Scientist: The target is a bacterial GSKIP domain-containing protein, possibly just one domain of it, and the binder is an antibody Fv.

Target: MRHVADIPHPDMKLTLLAWNGKYLLKCEQGSLEQTYKVSEMDLLGSDAELPKLLDDAFVAAVLRRFAEMRADFAAALERQDLV

Starting design: VH: EVTLKESGPALVKPTQTLTLTCTFSGFSLSTEFIAAGWIRQPPGKALEWLANIWTLFKNRYNPSLKNRLTISKDTSKNQVVLTMTNMDPVDTATYYCARIRWPALDVWGQGTMVTVSS VL: DIQMTQSPSSLSASVGDRVTITCLASEDIIDFLAWYQQKPGKAPKLLIYAADNLESGVPSRFSGSGSGTDYTLTISSLQPEDFATYYCQQSLHSLYTFGGGTKVEIK

Predicted structure:
């Protein structure tokens, strides 16, 4: 797995990676993670287009999903007395 | 090793506009994504955040400073620039720039003292 | 705007003492909290990020704990070089707020 870039964001850690013919956009917030993959062939072998995916709409959707994931995981842990 | 250095005037008169620059060494603003901020500290007082700049995302400003602040970058000079309008003696402080490495300010400049007086 | 209440504002302790400093956030900041050390005439230095992660090069006697709205910095065995002012800082939504600071003096 090759590191392509770190992209600083105010509310999450964004990392661009390359692995097995794909580019990966890895989003991390605390104990949670979202990874989005796209074929290098679909981007003509160039990672220059990857940061453009980080528009307001996509970023907002990623952050909303983290809030939902956090609530669901916390509830799951609480139901099992693991917190 | 990444280092930051603040520069600007040591003395500013009331109502004037302050311009501060933060010069990066060991890091290229033209080839890398950046996140940086400005923080001030009046003598003997707590730290106060001013503004943050991001390569791909909207700048953020301390809402208590009522749009007096503008943060920008000059990639050709490897600098981040803060402009603060309508300076007042209460704005006398040491001004720091710092790099943001999520979720914290991991590298700080040495600071520059700005005095606002007649 | 998220308020950060840091306590105590100052304390005196002896070398070897365990020191605790607390920060209360006005809302859940989901571990978006950092701790800084500042010595007189110097810039702040990052100690702890994301509530409990020790920054590289920081002595292991420093630790962070807490969650939600309540966070704590602990110095397990105070050393003479730990005489400084400590600040917490939240970074949720990129609207940074610092605590008022805690001045640690050696008795």
């Amino acid at each position: 797995m090759r590191h392509v870039a770190d992209i600083p964001h105010p509310d999450m850690k964004l990392t661009l990676l390359a692995w097995n013919g794909k580019y990966l956009l890895k989003c991390e917030q605390g104990s949670l993670e979202q990874t989005y993959k796209v074929s290098e062939m679909d981007l003509l072998g160039s990672d220059a287009e990857l940061p453009k995916l980080l528009d307001d709409a996509f970023v907002a959707a990623v952050l909303r999903r983290f809030a939902e994931m956090r609530a669901d995981f916390a509830a799951a842990l609480e139901r099992q007395d693991l917190v | 090793e990444v280092t930051l250095k603040e520069s600007g005037p040591a003395l500013v008169k009331p109502t004037q506009t302050l311009t501060l620059t933060c010069t990066f060494s060991g890091f290229s603003l033209s080839t890398e994504f950046i996140a940086a901020g400005w923080i001030r500290q009046p003598p003997g007082k707590a730290l106060e955040w001013l503004a943050n700049i991001w390569t791909l995302f909207k700048n953020r400003y301390n809402p208590s400073l009522k749009n007096r602040l503008t943060i920008s970058k000059d990639t050709s000079k490897n600098q981040v620039v803060l402009t603060m309008t309508n300076m007042d003696p209460v704005d006398t402080a040491t001004y720091y720039c710092a790099r943001i490495r999520w979720p914290a300010l991991d590298v700080w400049g040495q600071g520059t003292m700005v005095t606002v007086s007649s | 705007d998220i308020q950060m209440t840091q306590s105590p504002s100052s304390l005196s302790a002896s070398v070897g003492d365990r020191v605790t400093i607390t920060c209360l956030a006005s809302e859940d900041i989901i571990d978006f909290l950092a701790w800084y050390q500042q010595k007189p005439g110097k810039a702040p230095k990052l100690l702890i990020y994301a509530a409990d992660n020790l920054e590289s090069g920081v002595p292991s006697r420093f630790s962070g704990s807490g969650s939600g709205t309540d966070y704590t910095l602990t110095i397990s065995s105070l050393q003479p070089e730990d005489f400084a002012t400590y600040y917490c800082q939240q970074s949720l939504h990129s609207l940074y707020t610092f605590g008022g600071g805690t001045k640690v003096e050696i008795k």

Where does the antibody sit?

Colleague: Over a target strand and loop running from Ala5 to Leu14, with Gln29, Pro51, Leu54 and Arg70 nearby. All structures and effects on binding here come from computed models of the complex, not from measurement. Antibody residues carry a VH or VL label and are numbered sequentially along each chain.

Scientist: What does VL H93N do in CDR-L3?

Colleague: Predicted affinity is essentially unchanged, so the starting sequence remains the working design. Histidine and asparagine both make a backbone hydrogen bond to target Asp11, which probably depends little on the side chain.

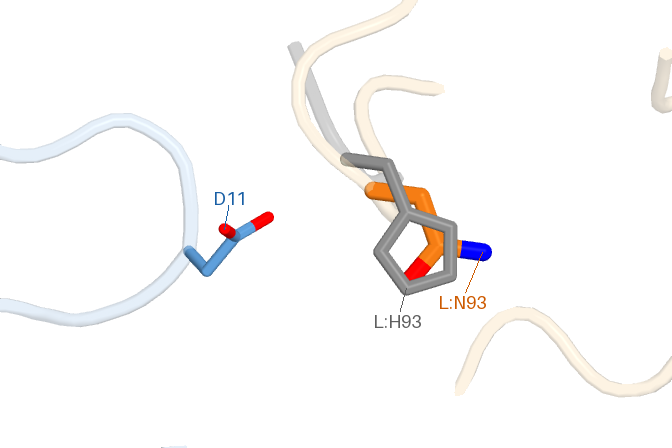
VL H93N beside target Asp11, with the old side chain gray, the new one orange and the target blue. Each close-up shows one of several predicted models, with close polar atoms joined by dashes; some don't hold up in repeat predictions, and the text doesn't count them.

Scientist: And VH F57A/VL F32H, in CDR-H2 and CDR-L1?

Colleague: That mutant underperforms in silico and is dropped. VH Phe57 lies against target Ile7, Pro8, His9, Leu14 and Leu54, while VL Phe32 meets Asp11 and Gln29. The mutant cannot be placed reliably, so its contacts are unknown. Losing the broadly engaged VH ring is a plausible cause, but the two mutations aren't separated.

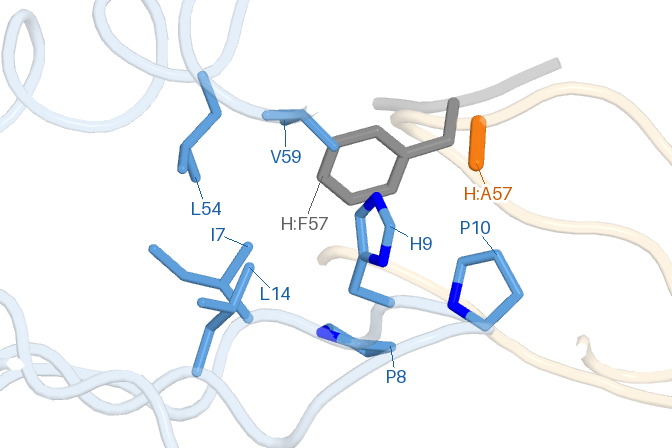
VH F57A with target Ile7 through Pro10, Leu14, Leu54 and Val59.

Scientist: What about VH L56W, in CDR-H2?

Colleague: It is less likely to bind, by the model, so leucine stays. VH Leu56 rests against target Ile7 and Pro51, a good nonpolar match. Tryptophan may be too bulky there, although the mutant's position is too uncertain to show a clash.

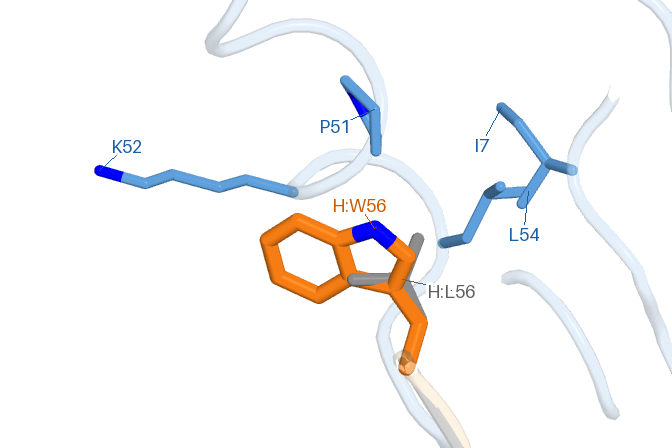
VH L56W with target Ile7, Pro51, Lys52 and Leu54.

Scientist: How does VH F33V/VL S94L fare, in CDR-H1 and CDR-L3?

Colleague: It gives a large predicted loss, and neither mutation is kept. VH Phe33 covers target Ala5, Ile7 and Pro51, and VL Ser94 touches Pro10. No dependable arrangement emerges for the mutant. Valine may be too short for its patch, leucine may crowd the target loop, or both.

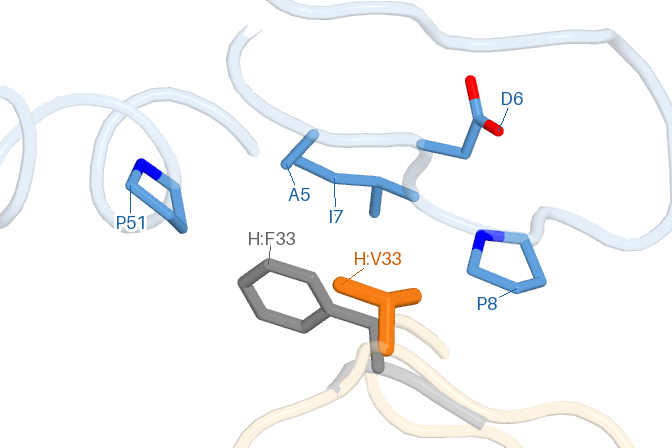
VH F33V, laid onto the earlier design's pose, with target Ala5 through Pro8 and Pro51.

Scientist: And VL S94A alone?

Colleague: The prediction hardly moves, and serine stays. Alanine touches target Pro10 just as serine does, suggesting that the hydroxyl adds little in this setting.

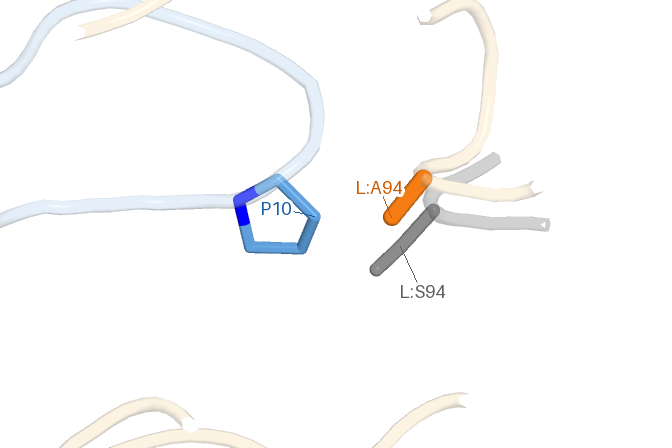
VL S94A beside target Pro10.

Scientist: What happens with VH W54Y, in CDR-H2?

Colleague: Predicted affinity increases, and this becomes the working design. Both rings lie against target Pro8, His9 and Pro10, so the differences are elsewhere. VH Phe57 now reaches Pro10 and VL Ser94 gains a hydrogen bond to Asp11, while VH Trp102 loses contact with Lys13. The smaller ring may let its neighbors settle differently around the target loop.

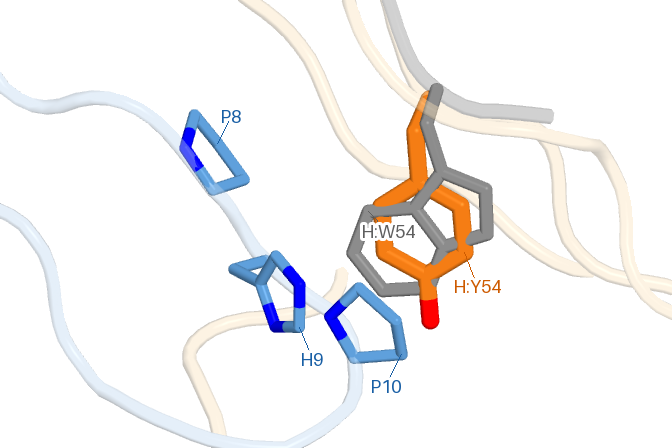
VH W54Y with target Pro8, His9 and Pro10.

Scientist: What about VH F33Y/VL S94G?

Colleague: The pair outperforms the working design in silico, and both mutations are carried forward. VH Tyr33 keeps the phenylalanine's contacts with target Ala5, Ile7 and Pro51. VL Gly94 only grazes Pro10 and Asp11, giving up serine's packing and hydrogen bonds. The contacts don't explain the gain, and neither mutation can be credited alone.

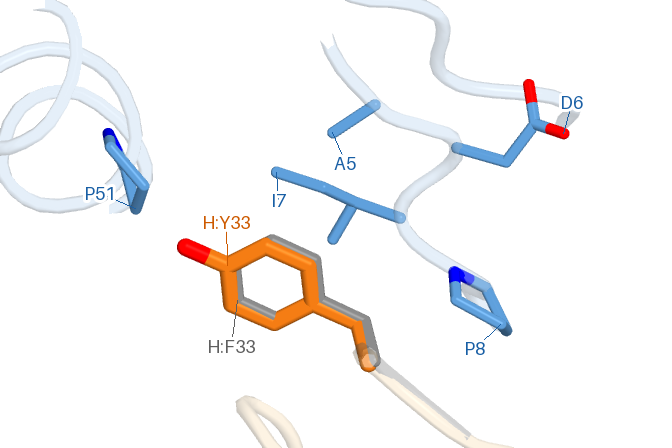
VH F33Y with target Ala5 through Pro8 and Pro51.

Scientist: How does VH F57V compare?

Colleague: It is expected to reduce affinity, so phenylalanine stays. The ring spans target Ile7 through Pro10, plus Leu14 and Leu54, whereas valine reaches only His9 and Pro10. VL His93 also loses its backbone hydrogen bond to Asp11. Being hydrophobic is apparently not enough without the reach to meet the target's isoleucine and leucines.

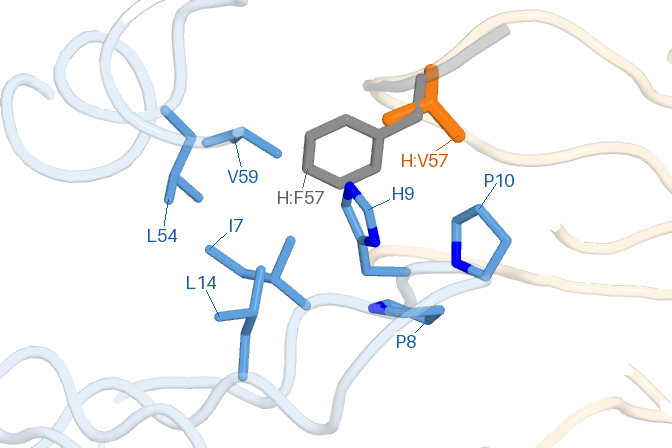
VH F57V with target Ile7 through Pro10, Leu14, Leu54 and Val59.

Scientist: And VH Y54W, putting the tryptophan back?

Colleague: It comes out about level in silico, and tyrosine is retained. Either ring covers target Pro8, His9 and Pro10. VH Phe57 loses its Pro10 contact, but VL His93 gains a hydrogen bond to Asp11, which may compensate. Tyrosine's earlier advantage seems to depend on the surrounding sequence, which has since changed.

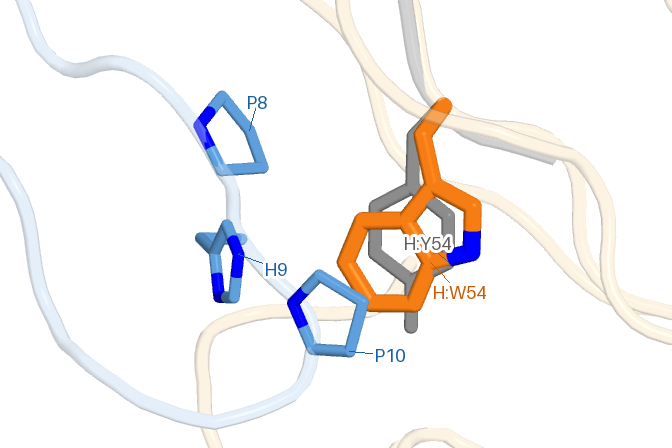
VH Y54W with target Pro8, His9 and Pro10.

Scientist: What does VH Y33V do?

Colleague: Predicted affinity decreases, and the mutant is set aside. Tyrosine bridges target Ala5 and Ile7 on the strand and Pro51 on a helix, while valine touches only Pro8. A broad ring seems necessary to span that surface, which may also account for part of the loss with VH F33V/VL S94L.

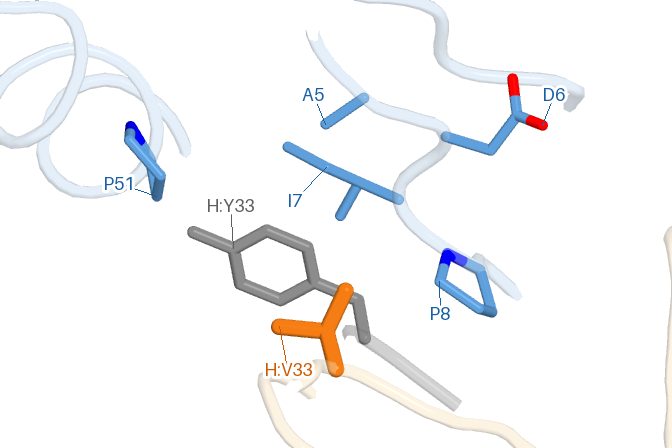
VH Y33V with target Ala5 through Pro8 and Pro51.

Scientist: And VH Y54M?

Colleague: That is a predicted loss, so tyrosine stays. Methionine still meets target Pro8, His9 and Pro10. VH Phe57 loses Pro10, while VL His93 adds packing and a hydrogen bond with Asp11. These shifts resemble those with tryptophan, so they don't explain the drop. Flat aromatic faces often pair well with proline, and a flexible methionine may be a poor substitute.

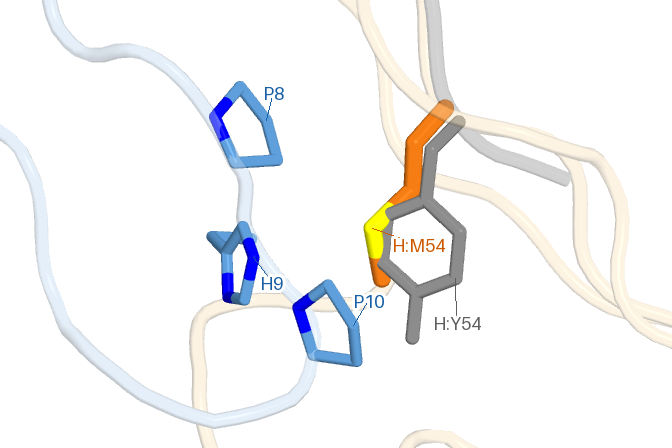
VH Y54M with target Pro8, His9 and Pro10.

Scientist: What about VH I34Y, in CDR-H1?

Colleague: By the model, it is about as likely to bind as the working design, which stays as it is. Both residues merely brush target Pro8, so the larger side chain appears to add no useful surface.

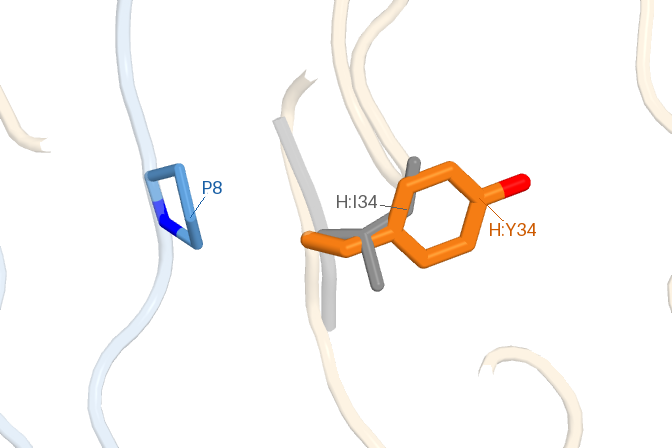
VH I34Y near target Pro8.

Scientist: How does VH F57N/VL H93N do?

Colleague: It underperforms by a wide margin in silico and is discarded. VH Asn57 makes no consistent contact in place of the ring's broad packing, and VL Asn93 loses the backbone hydrogen bond to target Asp11. VH Tyr33 picks up Pro8, and VH Lys58 gains Pro10 and a salt bridge to target Asp56, without making up the difference. Since VL H93N alone is neutral in the starting design, the small polar residue at VH 57 is the likelier cause.

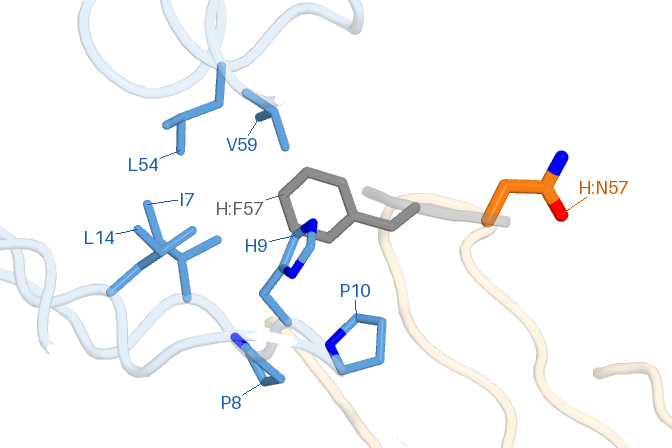
VH F57N with target Ile7 through Pro10, Leu14, Leu54 and Val59.

Scientist: And VL F32Q, in CDR-L1?

Colleague: It is expected to enhance affinity, and it joins the working design. Phenylalanine presses against target Asp11 and Gln29, whereas glutamine scarcely reaches either. A polar side chain may suit those polar neighbors better than a ring that shields them from water. No new hydrogen bond appears, though, so that remains an inference.

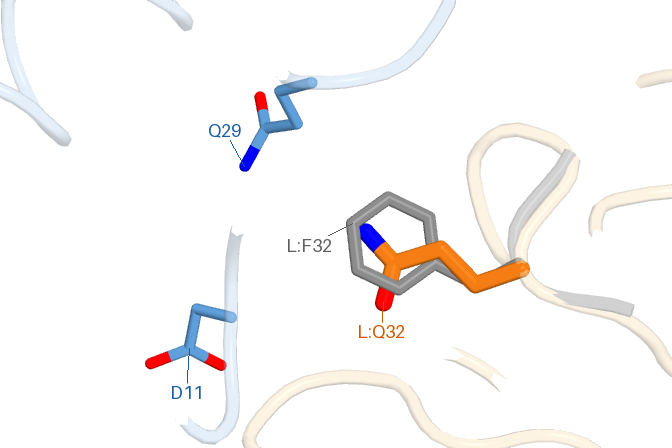
VL F32Q with target Asp11 and Gln29.

Scientist: What about VH A35Y/R60Y, in CDR-H1 and CDR-H2?

Colleague: Predicted affinity decreases sharply, and neither is adopted. Before and after, VH 35 touches target Pro8 and VH 60 touches Pro10. VL Gln32 gains a hydrogen bond to the Pro10 backbone and VL His93 engages Asp11 more fully, while VH Phe57 loses Pro10. Those contacts don't account for so large a drop. Crowding or the loss of arginine's charge could contribute, but neither mutation is isolated.

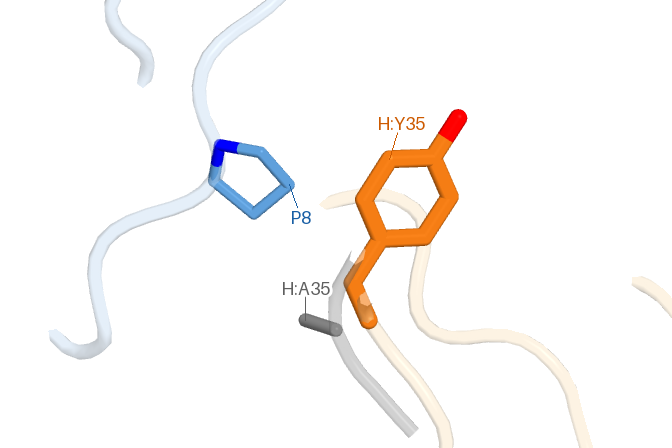
VH A35Y beside target Pro8.

Scientist: How does VH Y33F/VL H93N compare?

Colleague: There is no clear predicted gain or loss, so the working design stands. VH Phe33 covers target Ala5, Ile7 and Pro51 as tyrosine does, and VL Asn93 preserves the backbone hydrogen bond to Asp11. At VH 33, the ring appears to matter more than the hydroxyl.

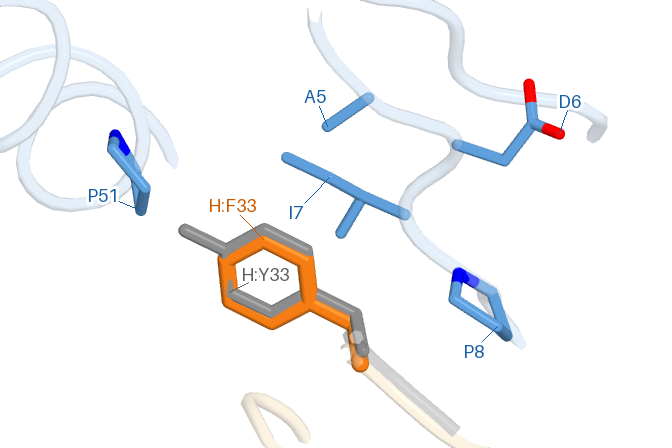
VH Y33F with target Ala5 through Pro8 and Pro51.

Scientist: And VL S91G, in CDR-L3?

Colleague: Modelled affinity holds steady, and serine is kept. Either residue has only glancing contact with target Pro10. VL His93 gains a hydrogen bond to Asp11, with no evident benefit.

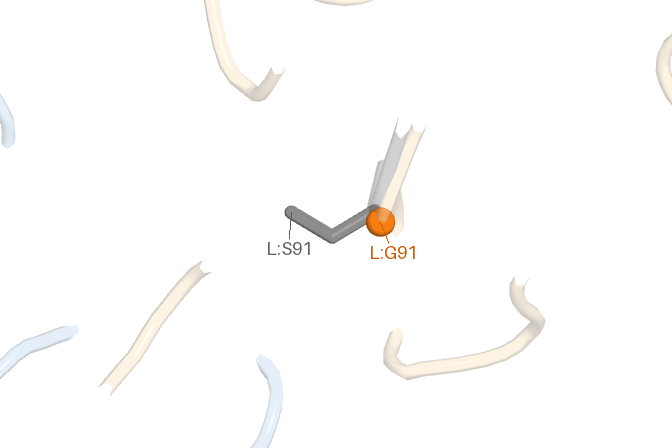
Close-up of VL S91G.

Scientist: Which design comes out best overall?

Colleague: The one carrying VH F33Y/W54Y and VL F32Q/S94G. It far outperforms the starting design in silico, and its interface is predicted with confidence.

Final design: VH: EVTLKESGPALVKPTQTLTLTCTFSGFSLSTEYIAAGWIRQPPGKALEWLANIYTLFKNRYNPSLKNRLTISKDTSKNQVVLTMTNMDPVDTATYYCARIRWPALDVWGQGTMVTVSS VL: DIQMTQSPSSLSASVGDRVTITCLASEDIIDQLAWYQQKPGKAPKLLIYAADNLESGVPSRFSGSGSGTDYTLTISSLQPEDFATYYCQQSLHGLYTFGGGTKVEIK

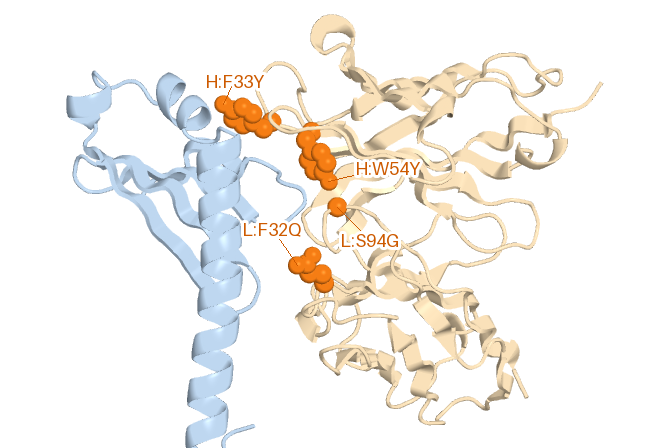
The whole final complex, with the target pale blue, the binder pale orange and side chains that differ from the start as orange spheres.

Scientist: So what does this target want from a binder?

Colleague: The predictions favor aromatic VH side chains around target Ile7 through Pro10. That means phenylalanine at VH 57, reaching Leu14 and Leu54, and tyrosine or phenylalanine at VH 33, spanning Ala5, Ile7 and Pro51. At VH 54, tyrosine suits the Pro8 to Pro10 loop, with tryptophan comparable in one background.

In the final model, VH Leu56 meets target Ile7, VH Ala35 meets Pro8 and VH Arg60 meets Pro10. VH Trp102 hydrogen-bonds to the Pro10 backbone and lies against Pro10, Asp11, Met12 and Gln29, while VL Ile30 touches Arg70, though no mutant tests these two positions.

Near target Asp11, the predictions prefer glutamine to phenylalanine at VL 32, and accept histidine or asparagine at VL 93 and a small residue at VL 94. They argue against replacing the rings at VH 33, 54 and 57 with nonaromatic side chains, enlarging VH 56 to tryptophan, or putting tyrosines at VH 35 and 60 together. Extra polar contacts elsewhere do not appear to offset disturbing that aromatic cluster.